Client: The target is an ASCH domain-containing protein from the FCB group: MNLQLSLTKKWFEMTKAGIKTEDYRDITPYWFKRLYENKYQLDQKLKSFTQNTMTLGYPSKDDKERILKLEHKGIEIREGNPEWGAEPGKVYFVIKHGKIL

The starting minibinder is: QEEDIEAALAIYDIFIRLAIKLLRKQGLDGQWDKTFDRALSSVDEDKFNWDALDRFYEQLAKRVKGRPELDARVERLREQFREFKDEIRELLR

The two are predicted to dock like this:
Amino acid sequence: MNLQLSLTKKWFEMTKAGIKTEDYRDITPYWFKRLYENKYQLDQKLKSFTQNTMTLGYPSKDDKERILKLEHKGIEIREGNPEWGAEPGKVYFVIKHGKIL
Amino acid sequence: QEEDIEAALAIYDIFIRLAIKLLRKQGLDGQWDKTFDRALSSVDEDKFNWDALDRFYEQLAKRVKGRPELDARVERLREQFREFKDEIRELLR
Repeated sequence: MNLQLSLTKKWFEMTKAGIKTEDYRDITPYWFKRLYENKYQLDQKLKSFTQNTMTLGYPSKDDKERILKLEHKGIEIREGNPEWGAEPGKVYFVIKHGKIL
Repeated sequence: QEEDIEAALAIYDIFIRLAIKLLRKQGLDGQWDKTFDRALSSVDEDKFNWDALDRFYEQLAKRVKGRPELDARVERLREQFREFKDEIRELLR
């Protein structure tokens, strides 16, 4: 399964350069439904993602310069890195990515 | 609409589990009082028990009092919870 995320230019370029290794999303019903299986359960079950597709804005499928595909390395609920745009002390859905594919 | 409510209940549980995680990191995960038990039970009843969870975070703040870094973390988590609570109340209006 593929997870697609839109990034601003700064974060897209840092991700492409291998500097930024994770992305942050607010803990909201929208993002919960994007990341977890459809139903509420005591043991919330993540969707089985294998790949992250990071885009700069909303490019057409043919605009390869604005599309970056990476390994999916899981999701955690924790504080993020302030150098990568996280507010200090705030917890997020933390989306991790690995190698560029 | 129903999927949004289910997601909101799951996030409510996430905020409970984040609070438990903070207690465990500090070795303060001893016995829970009735307020904490009520907050946990609301997850199983498909209901929001906002008052119980508010009281739980108040007690957590008291238990970490005098540790500035922990005070800041607890206060930030309470702020996130309040924002979430307000968002859900609007959704359910």

Consultant: Every structure and effect here is a computer prediction, with no binding measurements behind it.

Client: A7, in the binder's first helix, rests against target P29, F32 and K33. Does A7M make this binder stickier to the target?

Consultant: No, it is predicted to be less sticky. The mutant has no reliable placement on the target, perhaps because methionine needs more room than alanine.

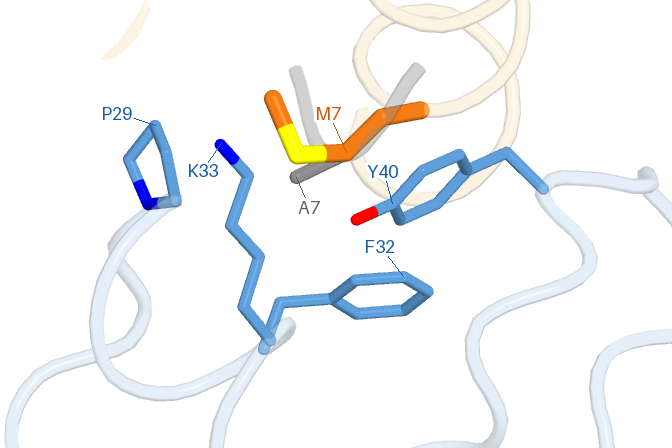
A7M beside target P29, F32, K33 and Y40, with the old side chain gray, the new one orange and target residues blue. In every panel, a dashed line is a polar contact in that particular model; the text counts only contacts that most of the models share.

Client: At that same site, does A7L bind more tightly than the running best, still the starting design?

Consultant: No; predicted binding is far weaker. Again no convincing complex emerges, and crowding by the branched leucine is a plausible cause.

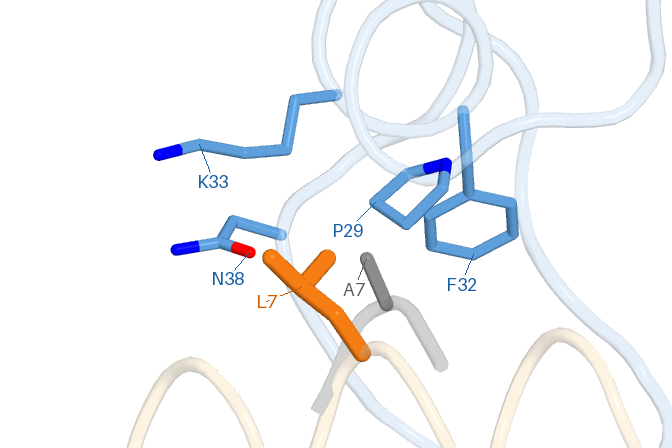
A7L with target P29, F32, K33 and N38.

Client: State whether A7E, next to target K33, is favourable or unfavourable for binding.

Consultant: Strongly unfavourable in the prediction, with the binder's placement uncertain. Any attraction to the lysine is probably outweighed by forcing a larger, charged group against target P29 and F32.

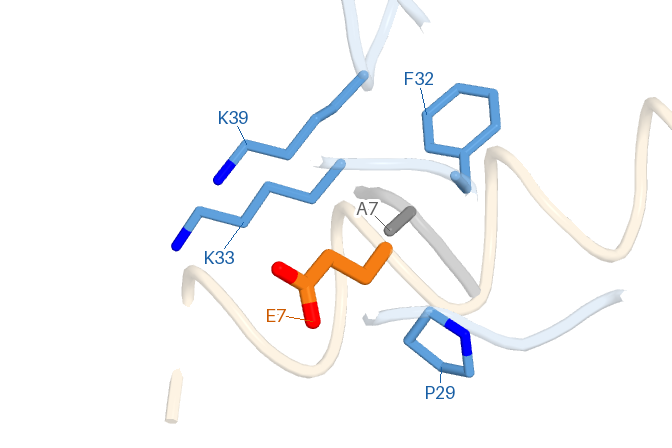
A7E with target P29, F32, K33 and K39.

Client: Binder E6 only grazes target N38, K39 and Y40. Categorise E6A: affinity-enhancing, affinity-reducing, or affinity-neutral.

Consultant: Affinity-enhancing, as modelled, so this mutant becomes the running best. A6 settles against target K39. Alanine favours helices and may let the surfaces meet without burying a charge.

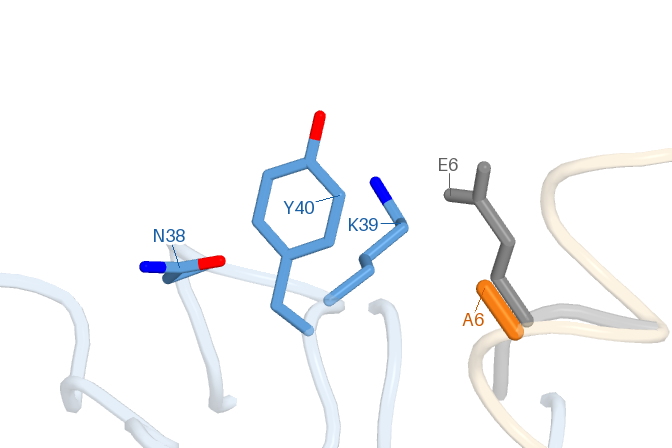
E6A with target N38, K39 and Y40.

Client: L77, in the binder's fourth helix, lightly brushes target V91. Does L77Y weaken the interaction?

Consultant: Yes, it weakens the predicted interaction. Yet the tyrosine hydrogen-bonds to target E79, and both it and binder Q80 press against target V91. These added contacts don't explain the loss.

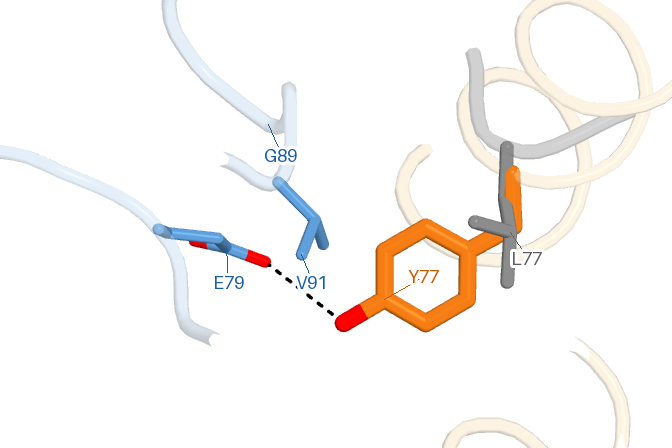
L77Y with target E79, G89 and V91.

Client: I'm thinking about A7T, where the alanine meets target P29, F32 and K33. Worth it?

Consultant: Probably not; binding is predicted to fall. Threonine keeps those contacts, and binder I14 gains one with target F32. Even modest extra bulk may be unwelcome here, and threonine suits a helix less well than alanine.

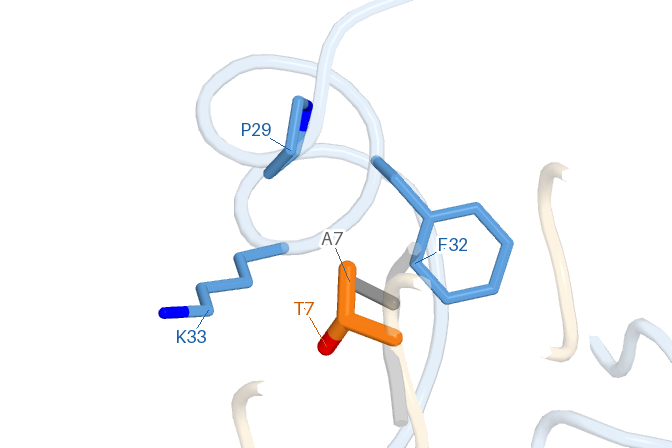
A7T with target P29, F32 and K33.

Client: Binder K21 skims target I77, and binder E87 skims target T28 and P29. Changing both along with A7, does A7M+K21I+E87Y make the binder stickier?

Consultant: No, the prediction is much less sticky, with no dependable binding arrangement. A7M is already unfavourable alone, but the other swaps' shares can't be separated.

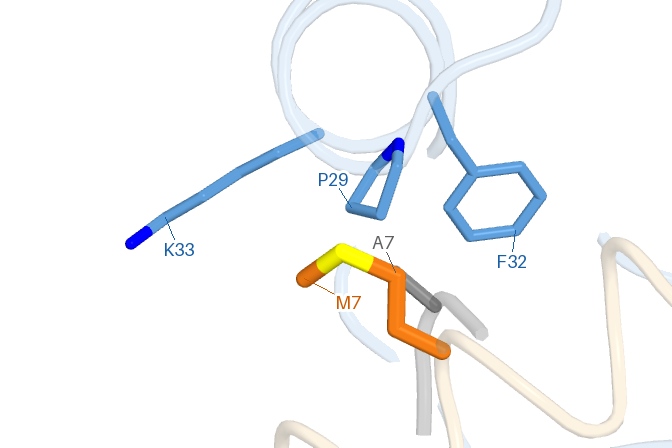
A7M with target P29, F32 and K33.

Client: Binder F84 has no lasting target contact, and K21 has only that light touch on target I77. Does K21L+F84N bind more tightly than the running best?

Consultant: Yes, it is predicted to bind more tightly, and both swaps join E6A. L21 makes no stable contact, while N84 hydrogen-bonds to the backbone of target I27 and lies against T28. Binder I14 and F15 now reach target I27, and binder E87 hydrogen-bonds to the backbone of target Y30. In exchange, binder A7 and I11 leave target F32, and binder R76 leaves target G89. A compact amide may suit this exposed backbone better than a phenyl ring, though neither swap is tested alone.

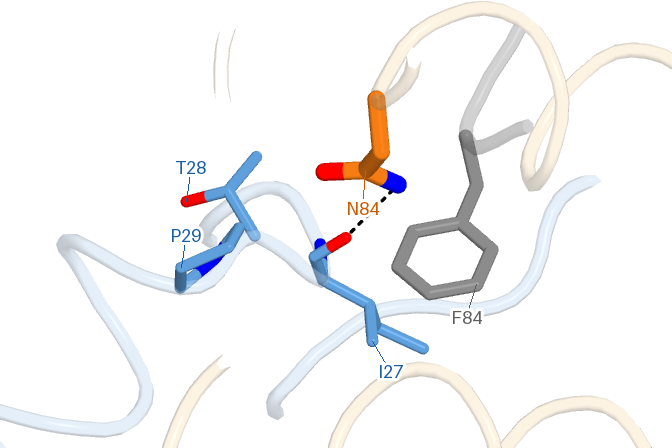
F84N with target I27, T28 and P29.

Client: In the running best, E2, I5 and L9 have no consistent hold on the target. How would you categorise E2A+I5V+L9R?

Consultant: Affinity-enhancing by prediction, so all three carry forward. R9 just grazes target Q41, and the other two stay clear. Binder V43 loses its contact with target Y40, and binder R76 no longer sits near the similarly charged target K90. Reduced repulsion might help, but the contacts single out no swap.

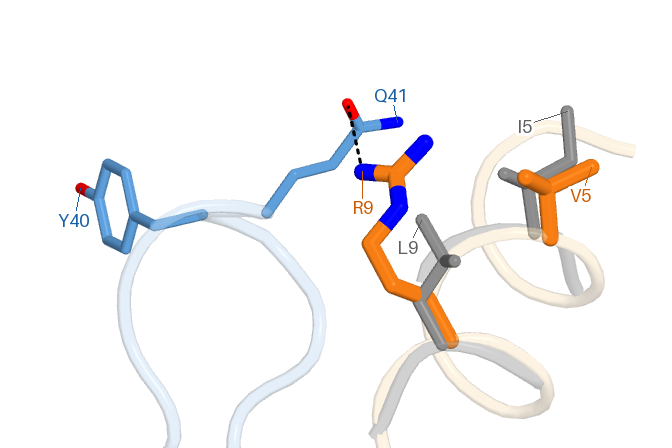
L9R and I5V with target Y40 and Q41.

Client: Binder L91 leans on target P29. Does L91F weaken the interaction?

Consultant: Yes, the computed interaction weakens sharply. F91 still meets that proline, but binder F15 loses target I27 and binder N84 loses its packing on target T28. The rigid ring may disturb the neighbouring fit.

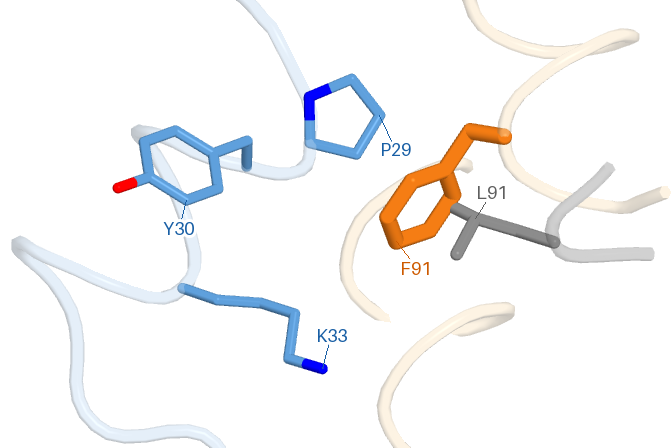
L91F with target P29, Y30 and K33.

Client: Binder E87 sits against target P29 and hydrogen-bonds to the Y30 backbone, while binder R17 has no regular target partner. Is R17I+E87Y worth it?

Consultant: Probably not; binding is expected to drop. I17 remains uninvolved. Y87 keeps the proline contact but loses the hydrogen bond, and binder N84 slips off target T28. The missing bond is a likely cause, though R17I may contribute.

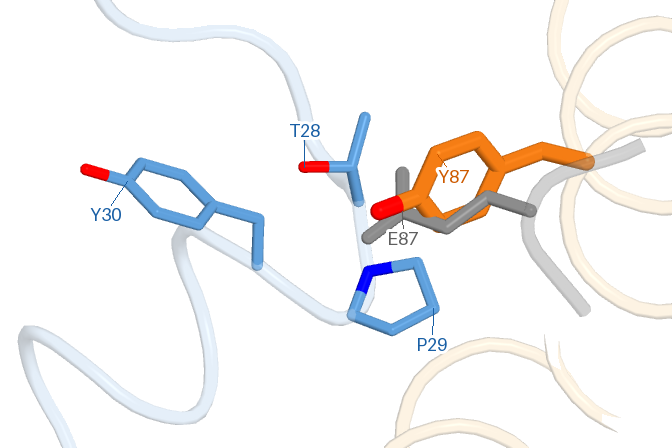
E87Y with target T28, P29 and Y30.

Client: Binder G66 lies in a loop without a persistent target contact. Does R17I+G66D+E87Y make the binder stickier?

Consultant: No, it is modelled as less sticky than the running best. Neither I17 nor D66 engages the target, and the bond to target Y30 and binder N84's packing on target T28 vanish again. The loop swap doesn't rescue the pair.

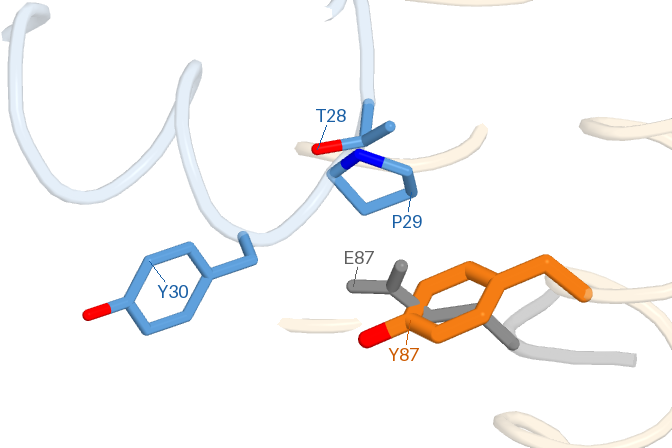
E87Y beside target T28, P29 and Y30.

Client: Binder A10 rests on target F32. Does the A10Q mutant bind more tightly than the running best?

Consultant: No; computed binding is weaker. Q10 keeps that contact and adds hydrogen bonds to target Q44 and the Q41 backbone, so its contacts offer no obvious explanation. Perhaps the bonds don't repay the cost of immobilising a flexible side chain and stripping away its water.

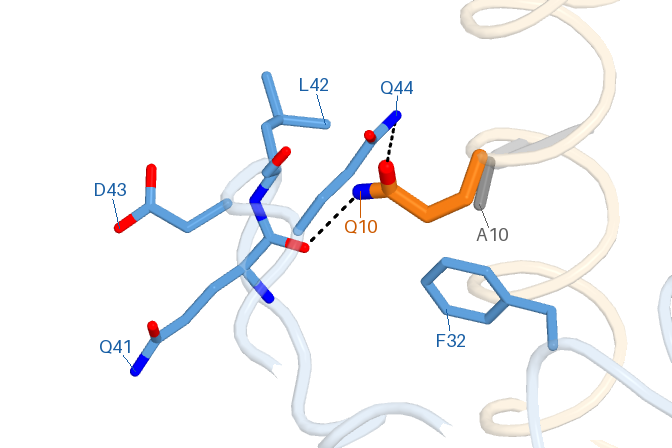
A10Q with target F32, Q41, L42, D43 and Q44.

Client: Binder A7 now touches target P29 and K33, and binder R73 forms a salt bridge with target E79. Is A7M+R73K favourable or unfavourable?

Consultant: Unfavourable for predicted binding. K73 preserves the salt bridge. M7 adds target F32 to its contacts, while binder I11 trades target I27 and T28 for F32. Methionine may be nudging the first helix out of place, consistent with its earlier result, but R73K can't be cleared.

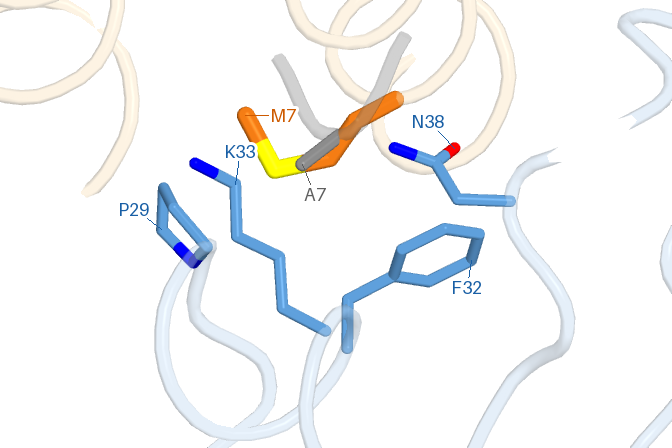
A7M with target P29, F32, K33 and N38.

Client: Binder R76 hydrogen-bonds to the backbone of target P88, binder A2 has no firm contact, and A7 sits as before. Categorise A2N+A7L+R76N.

Consultant: Affinity-reducing, according to the prediction. N2 stays free, and N76 touches target G89 and bonds to its backbone. L7 meets target P29 and F32, but binder D4 loses its salt bridge with target K33, and binder I11 loses target I27. Bulk at position 7 is again a suspect, though not isolated here.

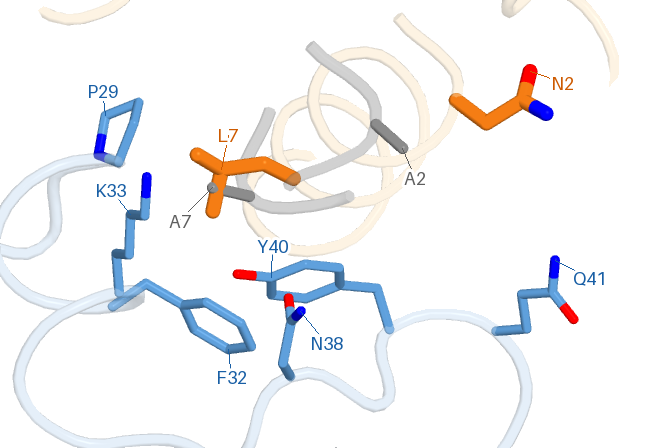
A7L and A2N with target P29, F32, K33, N38, Y40 and Q41.

Client: Binder D4 pairs with target K33, binder L77 brushes target V91, and binder E83 lies near the like-charged target D26. Does D4E+L77F+E83D weaken the interaction?

Consultant: Yes, the modelled interaction weakens. F77 nestles against target V91 and D83 withdraws from the target, but E4 scarcely reaches target K33. Losing that salt bridge may matter, as may an aromatic ring at position 77, given L77Y.

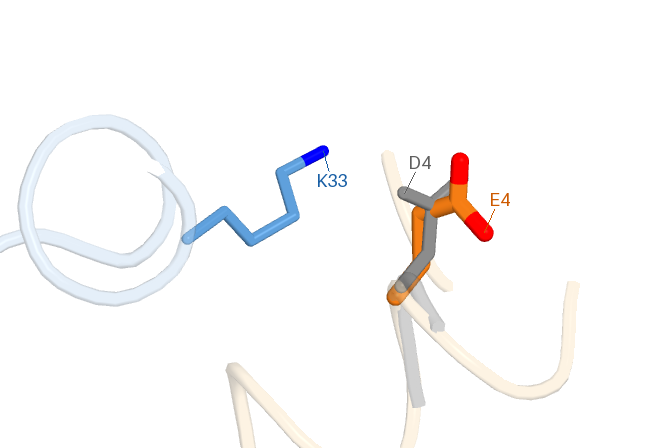
D4E with target K33.

Client: What about L91S, replacing the leucine that lies on target P29? Worth it?

Consultant: Probably not; binding is predicted to fall steeply. Serine keeps no hold on the target, and packing is also lost between binder E87 and target P29, and between binder N84 and target T28. Together with L91F, this suggests the site needs both leucine's nonpolar surface and its shape.

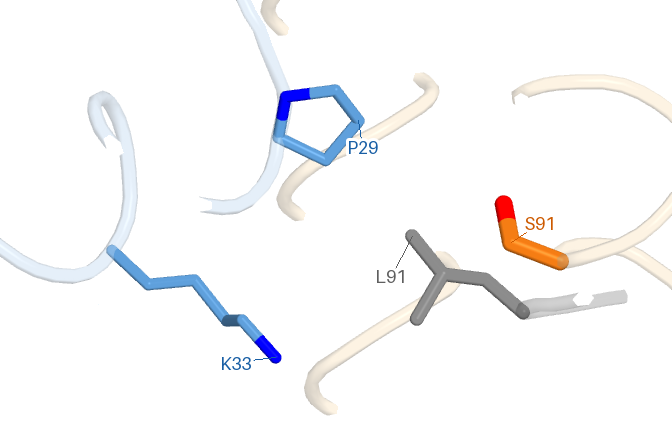
L91S with target P29 and K33.

Client: Binder L18 contacts target I77, and binder E87 holds target P29 and the Y30 backbone. Does L18A+E87Y make the binder stickier?

Consultant: No, it is expected to be less sticky. A18 falls short of target I77. Y87 retains target P29 without the backbone bond, and binder N84 again leaves target T28. Either swap could be responsible.

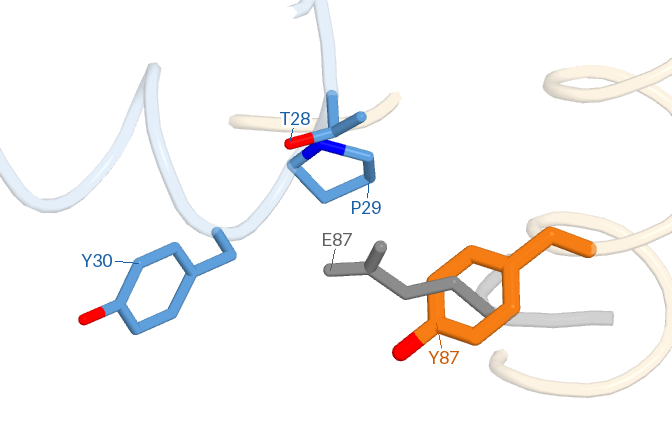
E87Y with target T28, P29 and Y30.

Client: Which design comes out best overall?

Consultant: The one carrying E2A+I5V+E6A+L9R+K21L+F84N. It is predicted to bind far better than the start, with a confidently modelled interface: QAEDVAAARAIYDIFIRLAILLLRKQGLDGQWDKTFDRALSSVDEDKFNWDALDRFYEQLAKRVKGRPELDARVERLREQFRENKDEIRELLR

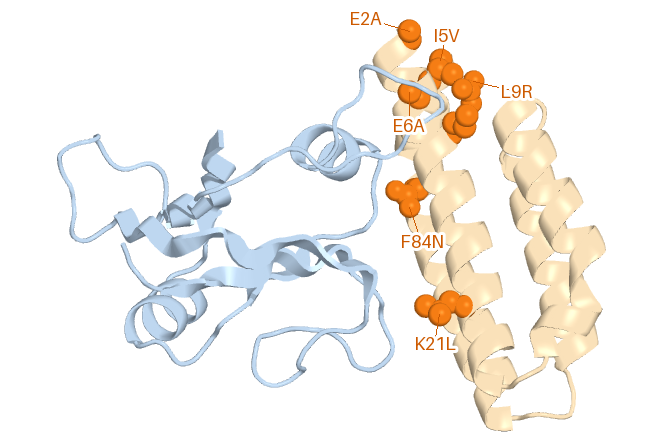
The whole final complex, with the target pale blue, the binder pale orange and side chains that differ from the start as orange spheres.

Client: So what does this target want from a binder?

Consultant: The predictions favour two helices closely fitted around target I27 to K33. On the binder's first helix, they favour alanine at 7, against target P29 and K33, at 10, against target F32, and also at 6. Larger nonpolar side chains at binder I11, I14, F15 and L18 cover target I27, T28, P29, I77 and F93.

On the fourth helix, the favoured design offers polar groups to the target's backbone: binder R76, Q80, N84 and E87 bond to target P88, V91, I27 and Y30, respectively. Leucine at binder 91 covers target P29. Binder D4 and R73 form salt bridges with target K33 and E79, and binder D13 hydrogen-bonds to target Q44. Many of these roles rest on modelled contacts rather than single swaps.

The predictions argue against enlarging A7 or A10, putting tyrosine at 77, or replacing L91 with a ring or a small polar group. Every mutant containing E87Y also fares worse, though it never appears alone. Extra hydrogen bonds, as with A10Q and L77Y, don't by themselves improve predicted binding.